Scientist: The target is a tail protein from metagenomes, possibly just one domain of it: MPGETDQVKWRGVRPIYGIRGVWPAIDAVRVEAWKSAVGVAIETIYTVPANKKLFIASCFISSRLSANAACYGQVIVTDSGAVVKVYPYIHEYEIAGQMATGMYYMPALEAEAGWLVKVKSSHADLIATGIIHGWLEDA

The starting nanobody, numbered sequentially along its chain, is: QVQLQESGGGLVEAGGSLRLSCLGSGLTPNTFAMGWFRQAPGKEREFVASIILRNGGTNYADSVKGRFTISRDNAKNTVYLQMSSLKPEDTAVYYCAGDPPYSEFVWGQGTQVTVSS

Predicted starting complex, target first:
Amino acid sequence: MPGETDQVKWRGVRPIYGIRGVWPAIDAVRVEAWKSAVGVAIETIYTVPANKKLFIASCFISSRLSANAACYGQVIVTDSGAVVKVYPYIHEYEIAGQMATGMYYMPALEAEAGWLVKVKSSHADLIATGIIHGWLEDA
Amino acid sequence: QVQLQESGGGLVEAGGSLRLSCLGSGLTPNTFAMGWFRQAPGKEREFVASIILRNGGTNYADSVKGRFTISRDNAKNTVYLQMSSLKPEDTAVYYCAGDPPYSEFVWGQGTQVTVSS
């Protein structure tokens, strides 16, 4: 074999090569999805299609709290059996008002085919709208 | 495994009172709240009341404010719903719920409350 594998550092320090979720694949499909959980509720934002993998690049919660109360909004990812696999984001609230908070992920968080991205609201006076951006690739 | 057991349901005359209990076992120490929902025949499940476990803060649906009181026992793991001035429209299956963060809500099996006119 001509040359060393110097350019291919995958054996020691090659986290970039072979890492999915840094760059969308050439045929990736853009995903933007949102859903509101109103009051004490949990709602599905997005269900990962069969034969696809979802890469979550960002996750935000846009919230409205109508009265002062300790509470939280949360985004979780479950498999089809409601077992939590990833919990991208949580934000705690106390003071009435509106806000948007969130995170970006590098590499993107991964969710497998059939998994569900959900938004959870912990209080009757809270509306938590979970918002994700990302893309689909073949599994 | 987390389990919620409701008790105290039954038949009561309009204007009467009833006290529901919910015993929680296996709840994580970081459980945020416990509360009550109800579901009347042909209707969606609706929020009734909740209590935040760390600070005792309570919240009620408008339809039950002033008539229902949620509380917890000093021994913890038990939450009560004191229902007063009951009306026929309060007839429903009452479900206890727990709210552990980073998880789905946890539900009990439900207890029937029937208010006769």

Colleague: All the structures and binding outcomes here are predictions from modelled complexes, not measurements.

Scientist: How would you characterise the binding outcome of Glu104Asp, in the binder's CDR3?

Colleague: Predicted binding is impaired. Glu104 rests against the target's Ala82 and forms a salt bridge with its Lys118. Aspartate keeps the bridge but touches the target's Ile42 instead. The shorter side chain may hold its charge in a less comfortable place, though the contacts don't settle that. The starting design remains the current lead.

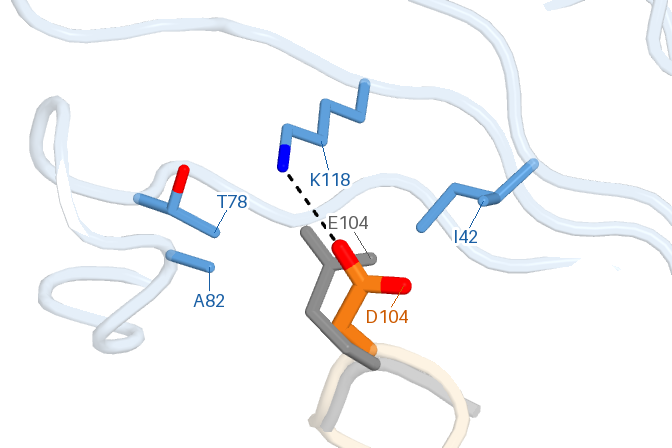
Glu104Asp near the target's Ile42, Ala82 and Lys118, with the old side chain gray, the new one orange and target residues blue. Here and below, any dashes link polar atoms that lie close in one sampled model; the text follows the consensus of the predictions, so the two can differ.

Scientist: Does Asn59Lys, in CDR2, make this a better or a worse binder?

Colleague: A far better one, by prediction. Asn59 touches only the target's His123. Lysine keeps that contact, extends along Ala124 and forms a salt bridge with Asp125 in the same loop. Its length and positive charge seem well matched to that acidic partner. This design becomes the current lead.

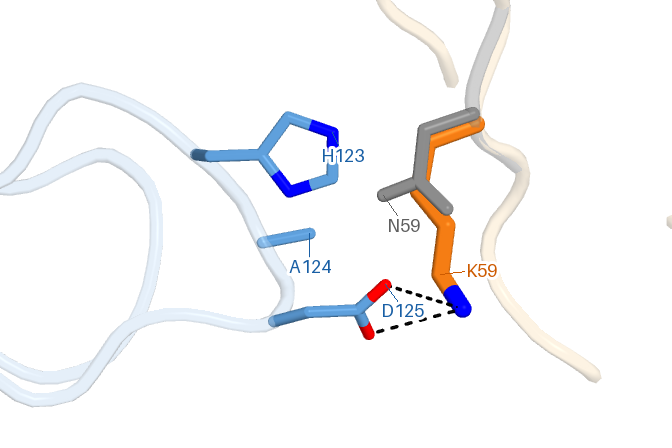
Asn59Lys beside the target's His123, Ala124 and Asp125.

Scientist: Does the Asp99Asn design retain less affinity than the current lead?

Colleague: Yes, it is predicted to retain much less. Asp99, in CDR3, packs against and hydrogen-bonds to the target's Tyr72, and pairs with its Lys120. With asparagine, the model finds no reliable way to place the binder. The two side chains are nearly the same shape, so the missing negative charge is the likely cause.

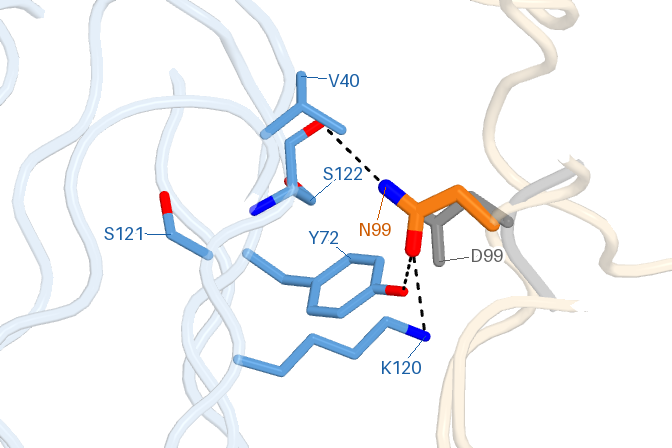
Asp99Asn with the target's Tyr72, Lys120 and nearby residues.

Scientist: Is Lys59Asn with Pro101Leu predicted to strengthen or weaken binding?

Colleague: To weaken it greatly. Going back to Asn59 gives up the target's Ala124 and Asp125, leaving only His123. In CDR3, leucine lies against the target's Tyr72 just as proline does. Undoing the earlier gain could account for the drop, so the effect of Pro101Leu itself is unclear.

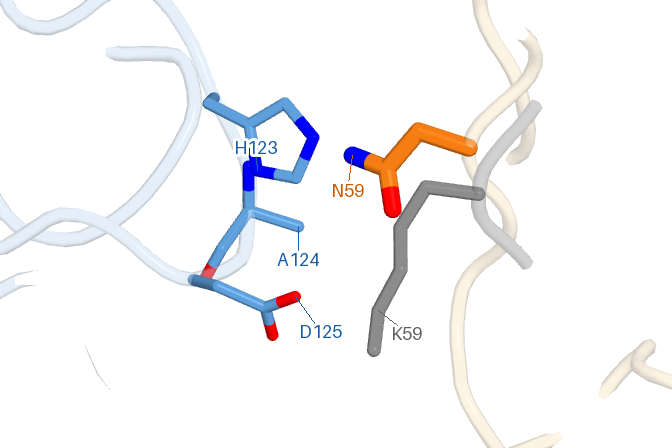
Lys59Asn beside the target's His123, Ala124 and Asp125.

Scientist: What is the outcome of Arg54Leu, in CDR2?

Colleague: Impaired binding is predicted. Arg54 only grazes the target's Ala70 and Glu94, and leucine makes no consistent contact at all. Arginine may offer a loose electrostatic attraction to Glu94, but such faint contacts don't fully explain the loss.

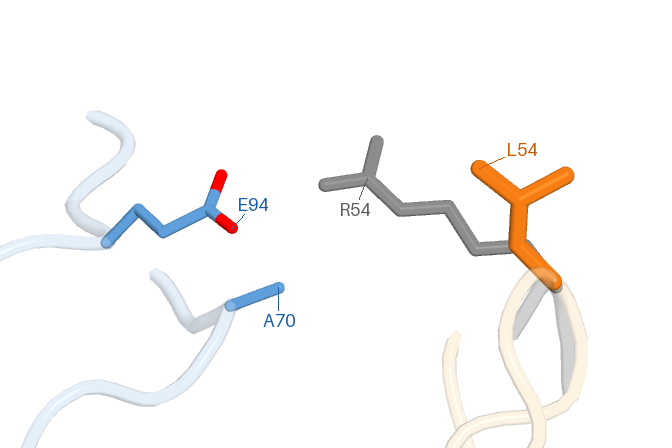
Arg54Leu near the target's Ala70 and Glu94.

Scientist: Do Asp99Ile and Glu104Met together give a better or a worse binder?

Colleague: A far worse one, as modelled. The swaps remove both of CDR3's salt bridges, to the target's Lys120 and Lys118, and isoleucine cannot supply the hydrogen bond to its Tyr72. No trustworthy complex emerges. Losing Asp99 may be enough, judging by the asparagine design, but methionine's part can't be separated.

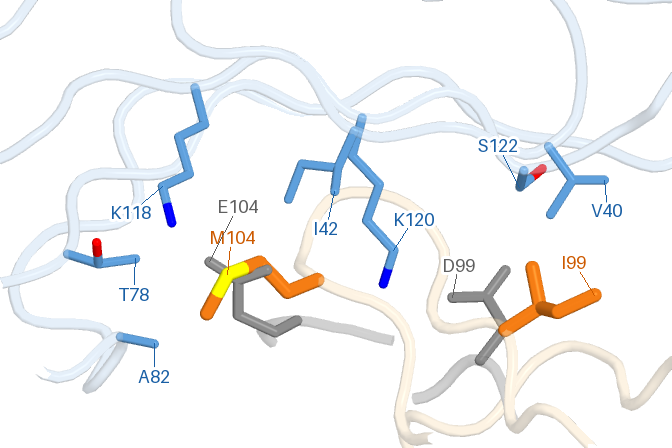
Asp99Ile and Glu104Met laid onto the earlier design's pose, near the target's Ile42, Ala82, Lys118 and Lys120.

Scientist: With Phe32Leu and Phe105Arg, does the binder retain less affinity?

Colleague: Yes, far less is expected. Phe32, in CDR1, sits against the target's Ala70, Cys71, Tyr72 and Ser122. Phe105, in CDR3, covers its Val40, Ala41, Ile42 and Lys120. With both rings gone, the binder's placement is uncertain. Leucine offers less surface, and arginine brings charge to a largely nonpolar patch, so either could be responsible.

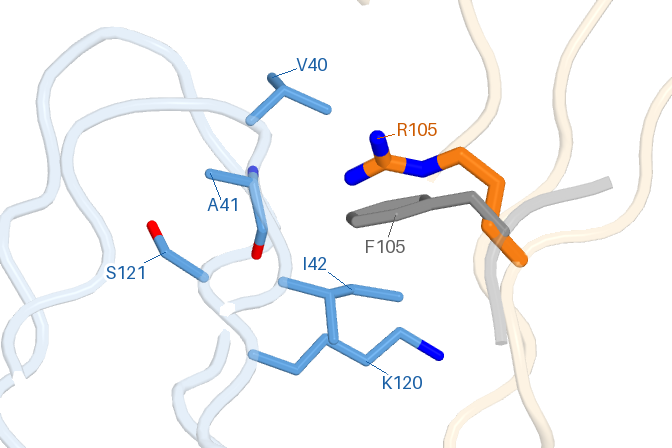
Phe105Arg by the target's Val40, Ala41, Ile42 and Lys120.

Scientist: Should Lys59Arg with Phe105Arg strengthen or weaken binding?

Colleague: It is predicted to weaken it sharply, again without a dependable pose. Arginine at 59 could in principle still pair with the target's Asp125. At 105 it replaces a hydrophobic ring and could repel the target's Lys120. That swap is common to this design and the previous one, making it the stronger suspect, though neither isolates it.

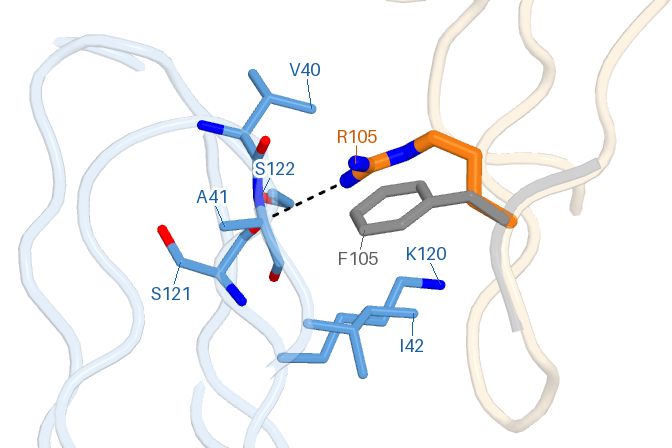
Phe105Arg with the target's Val40, Ala41, Ile42, Lys120 and Ser122.

Scientist: How would you characterise Phe32Tyr combined with Asn55Leu?

Colleague: Predicted binding is heavily impaired. Tyr32 keeps all of the phenylalanine's packing partners and adds hydrogen bonds to the target's backbone at Ala70 and Cys71. Position 55, in CDR2, just brushes the target's Ala70 before and after. Nothing in those contacts accounts for so large a loss.

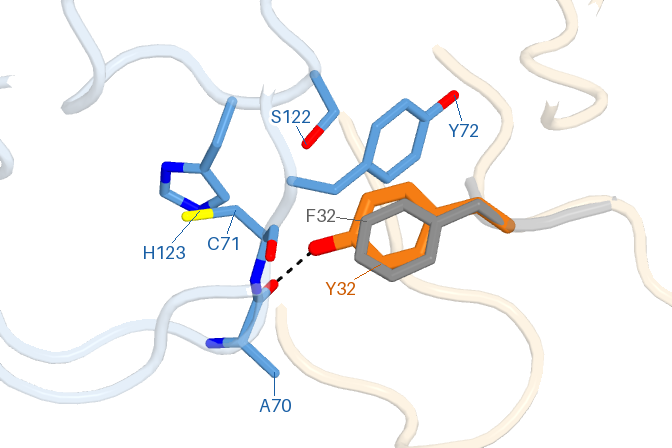
Phe32Tyr among the target's Ala70, Cys71, Tyr72 and Ser122.

Scientist: Is the binder better or worse with Phe105Tyr?

Colleague: Worse, according to the prediction. The ring still covers the target's Val40, Ala41, Ile42 and Lys120, and the hydroxyl hydrogen-bonds to the backbone of its Ser121. A hydroxyl must shed water to enter an interface, and the new bond may not repay that cost.

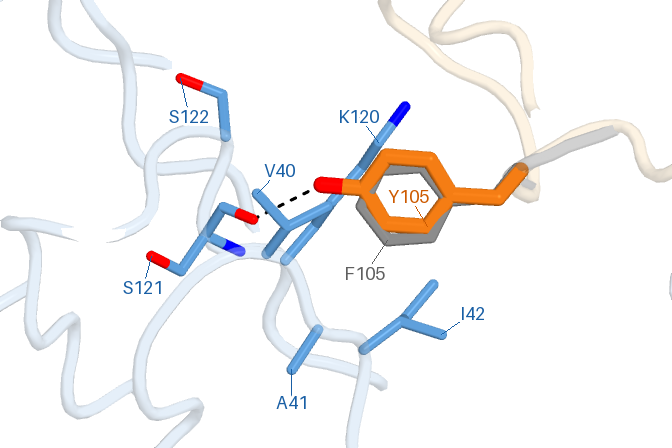
Phe105Tyr with the target's Val40, Ala41, Ile42, Lys120 and Ser121.

Scientist: Does the Phe105Glu design retain less affinity than the current lead?

Colleague: Yes, the predicted loss is large, and the model cannot settle on a bound arrangement. Glutamate might seem a natural partner for the target's Lys120, but it removes the ring that covers Val40, Ala41 and Ile42 there. Taken with the tyrosine and arginine designs, this suggests the patch prefers a nonpolar surface.

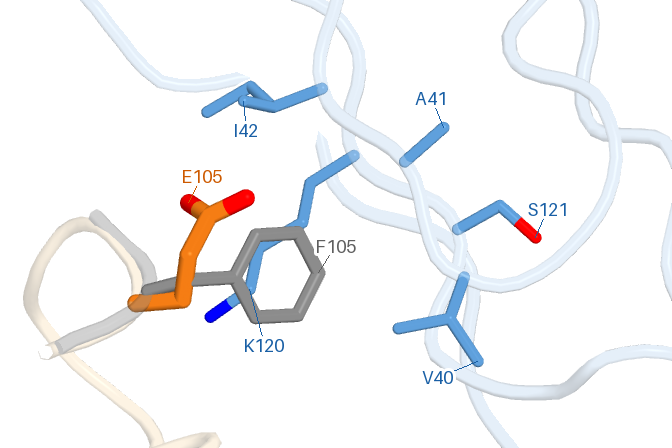
Phe105Glu laid onto the earlier design's pose, beside the target's Val40, Ala41, Ile42 and Lys120.

Scientist: Is Phe32Tyr on its own predicted to strengthen or weaken binding?

Colleague: To weaken it. Tyrosine again hydrogen-bonds to the backbone of the target's Ala70 and Cys71, and packs against those two and Tyr72, though here it loses Ser122. Fitting the hydroxyl in may cost more than its bonds return. The drop is smaller than with Asn55Leu alongside, which suggests that swap adds a penalty of its own.

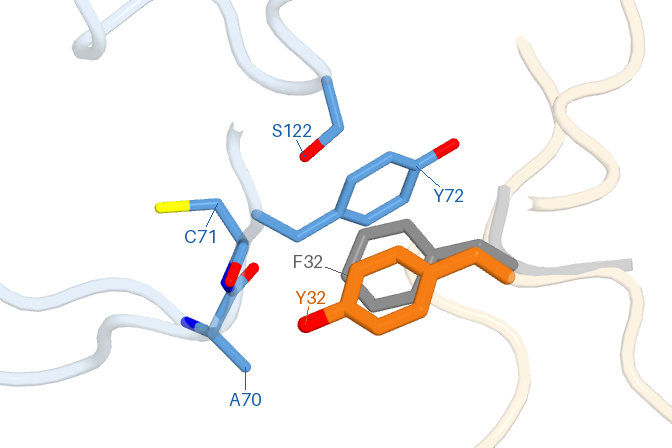
Phe32Tyr beside the target's Ala70, Cys71, Tyr72 and Ser122.

Scientist: What is the binding outcome of Asp99Phe with Pro101Phe?

Colleague: Severely impaired, by prediction, with no credible pose. In the current lead, both residues rest on the target's Tyr72, and Asp99 also bridges to its Lys120. Two bulky rings could crowd that spot, while the charge pair and proline's restraint on the loop both disappear. The individual effects can't be told apart.

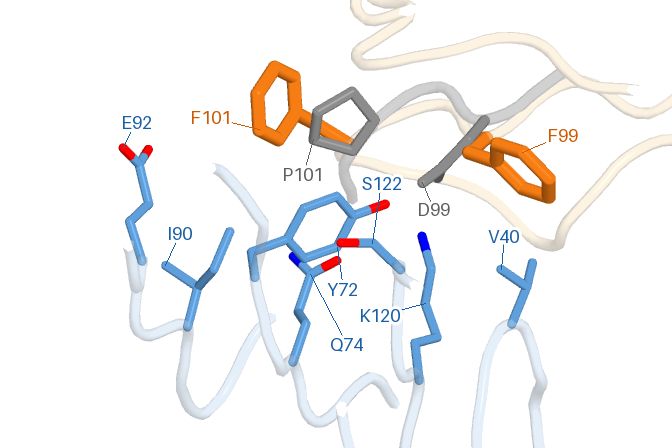
Asp99Phe and Pro101Phe near the target's Tyr72, Gln74, Ile90 and Lys120.

Scientist: Do Tyr102His and Ser103Asp, both in CDR3, make a better or a worse binder?

Colleague: A better binder is predicted. Tyr102 packs against the target's Gln74, Tyr87 and Ile90, with a backbone hydrogen bond to Gln74. Histidine keeps that bond and the Tyr87 contact, lets go of Ile90, and gains a side-chain hydrogen bond to Gln74. Asp103 preserves serine's backbone hydrogen bond to the target's Lys120.

The new polar contact could help, as could extra negative charge near that lysine, although Asp103 shows no salt bridge. Neither swap can take the credit alone. Both join Lys59 in what is now the current lead.

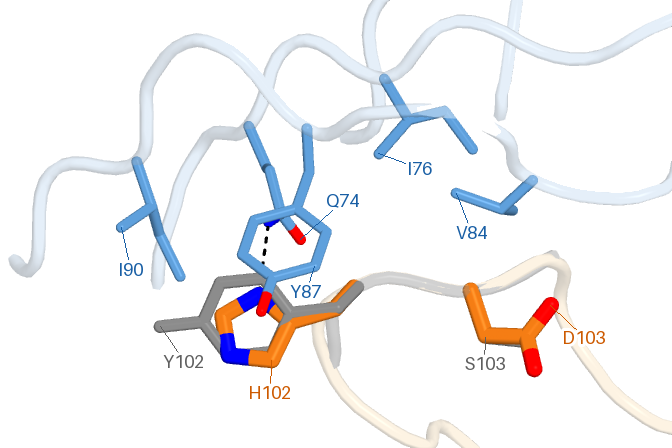
Tyr102His and Ser103Asp, with the target's Gln74, Tyr87 and Ile90.

Scientist: Does Phe32Ile leave the binder with less affinity?

Colleague: Yes, much less in the model. Isoleucine holds on to the target's Tyr72 but loses Ala70, Cys71 and Ser122. Being hydrophobic is apparently not enough here, since a short, branched side chain cannot span the surface that a flat ring covers.

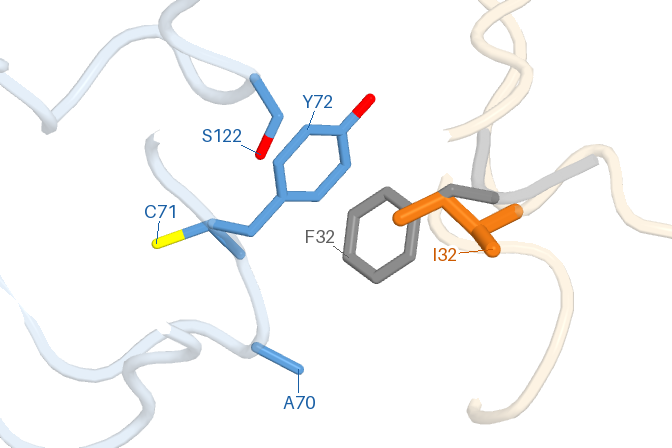
Phe32Ile beside the target's Ala70, Cys71, Tyr72 and Ser122.

Scientist: Would Phe32Tyr with His102Val strengthen or weaken binding?

Colleague: It is predicted to weaken it substantially. Tyr32 makes its hydrogen bonds to the target's backbone but now packs only against Cys71 and Tyr72. Val102 touches the target's Gln74 and Tyr87 and keeps the backbone bond, but cannot make histidine's side-chain bond to Gln74. Phe32Tyr is already unfavorable alone, and losing that bond may add to the cost.

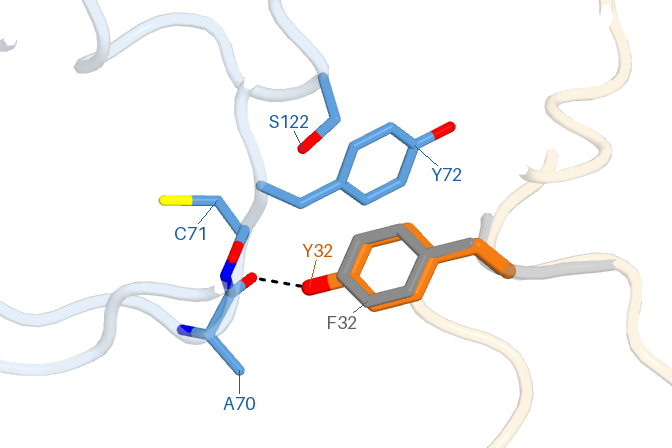
Phe32Tyr with the target's Ala70, Cys71, Tyr72 and Ser122.

Scientist: How would you characterise Asp99Val?

Colleague: Predicted binding is greatly impaired, and the binder has no convincing position on the target. Valine can neither hydrogen-bond to the target's Tyr72 nor balance the charge on its Lys120. Every replacement at 99 removes the carboxylate and ends the same way, which points to that group as an anchor.

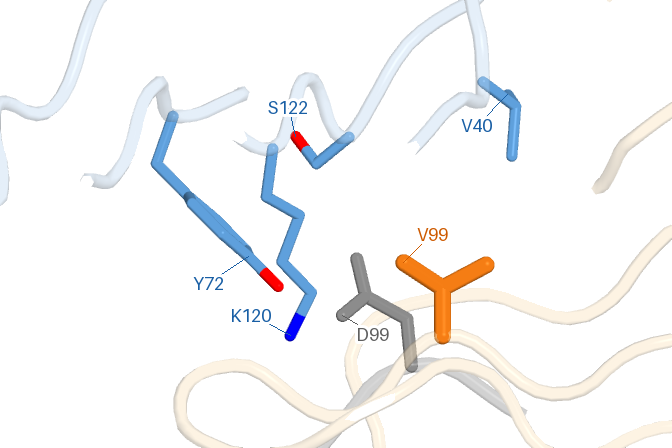
Asp99Val near the target's Val40, Tyr72, Lys120 and Ser122.

Scientist: Does Glu104Leu make the binder better or worse?

Colleague: Neither; predicted binding stays comparable. Leucine gives up the salt bridge to the target's Lys118 and makes only glancing contacts with its Ile42, Thr78, Ala82, Val84, Lys118 and Lys120. Those may offset the loss. Since aspartate keeps the bridge yet fares worse, fit seems to matter more than charge here. The current lead keeps Glu104.

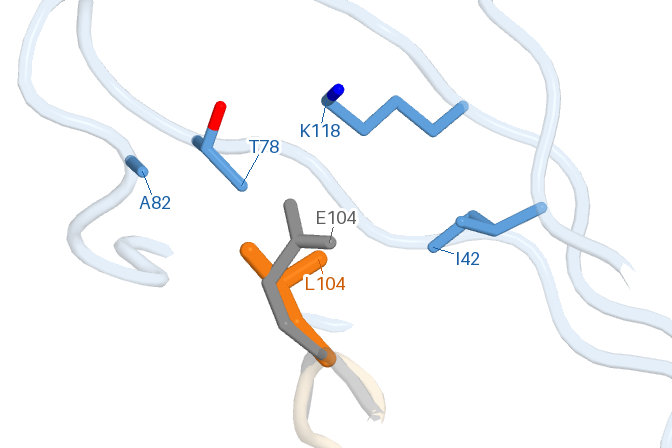
Glu104Leu near the target's Ile42, Thr78, Ala82 and Lys118.

Scientist: Which design is best overall?

Colleague: The one carrying Asn59Lys, Tyr102His and Ser103Asp. It is predicted to bind far better than the start, with a confidently modelled interface. Its sequence is: QVQLQESGGGLVEAGGSLRLSCLGSGLTPNTFAMGWFRQAPGKEREFVASIILRNGGTKYADSVKGRFTISRDNAKNTVYLQMSSLKPEDTAVYYCAGDPPHDEFVWGQGTQVTVSS

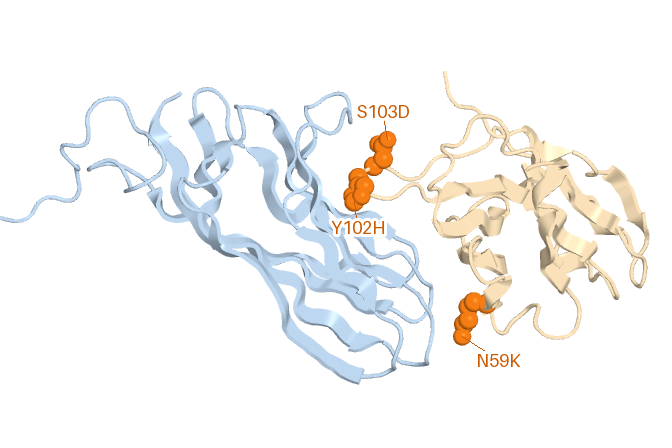
The final complex, with the target pale blue, the binder pale orange and the side chains that differ from the start as orange spheres.

Scientist: So what does this target want from a binder?

Colleague: The predictions favor two specific charge pairs: the binder's Asp99 with the target's Lys120, next to Tyr72, and the binder's Lys59 with the target's Asp125. They also favor phenylalanine at 32, against the target's Ala70 to Tyr72, and at 105, over its Val40 to Ile42. The binder's Phe37, Phe47, Ile52 and Pro100 contribute contacts too, but are never varied.

His102 and Asp103 are favored as a pair, with histidine bonding to the target's Gln74, and Arg54 is preferred to leucine. Position 104 accepts glutamate or leucine more readily than aspartate. The changes to avoid are neutralising Asp99, shrinking Phe32, putting a charge at 105, or adding a hydroxyl to either ring, even when it gains a hydrogen bond.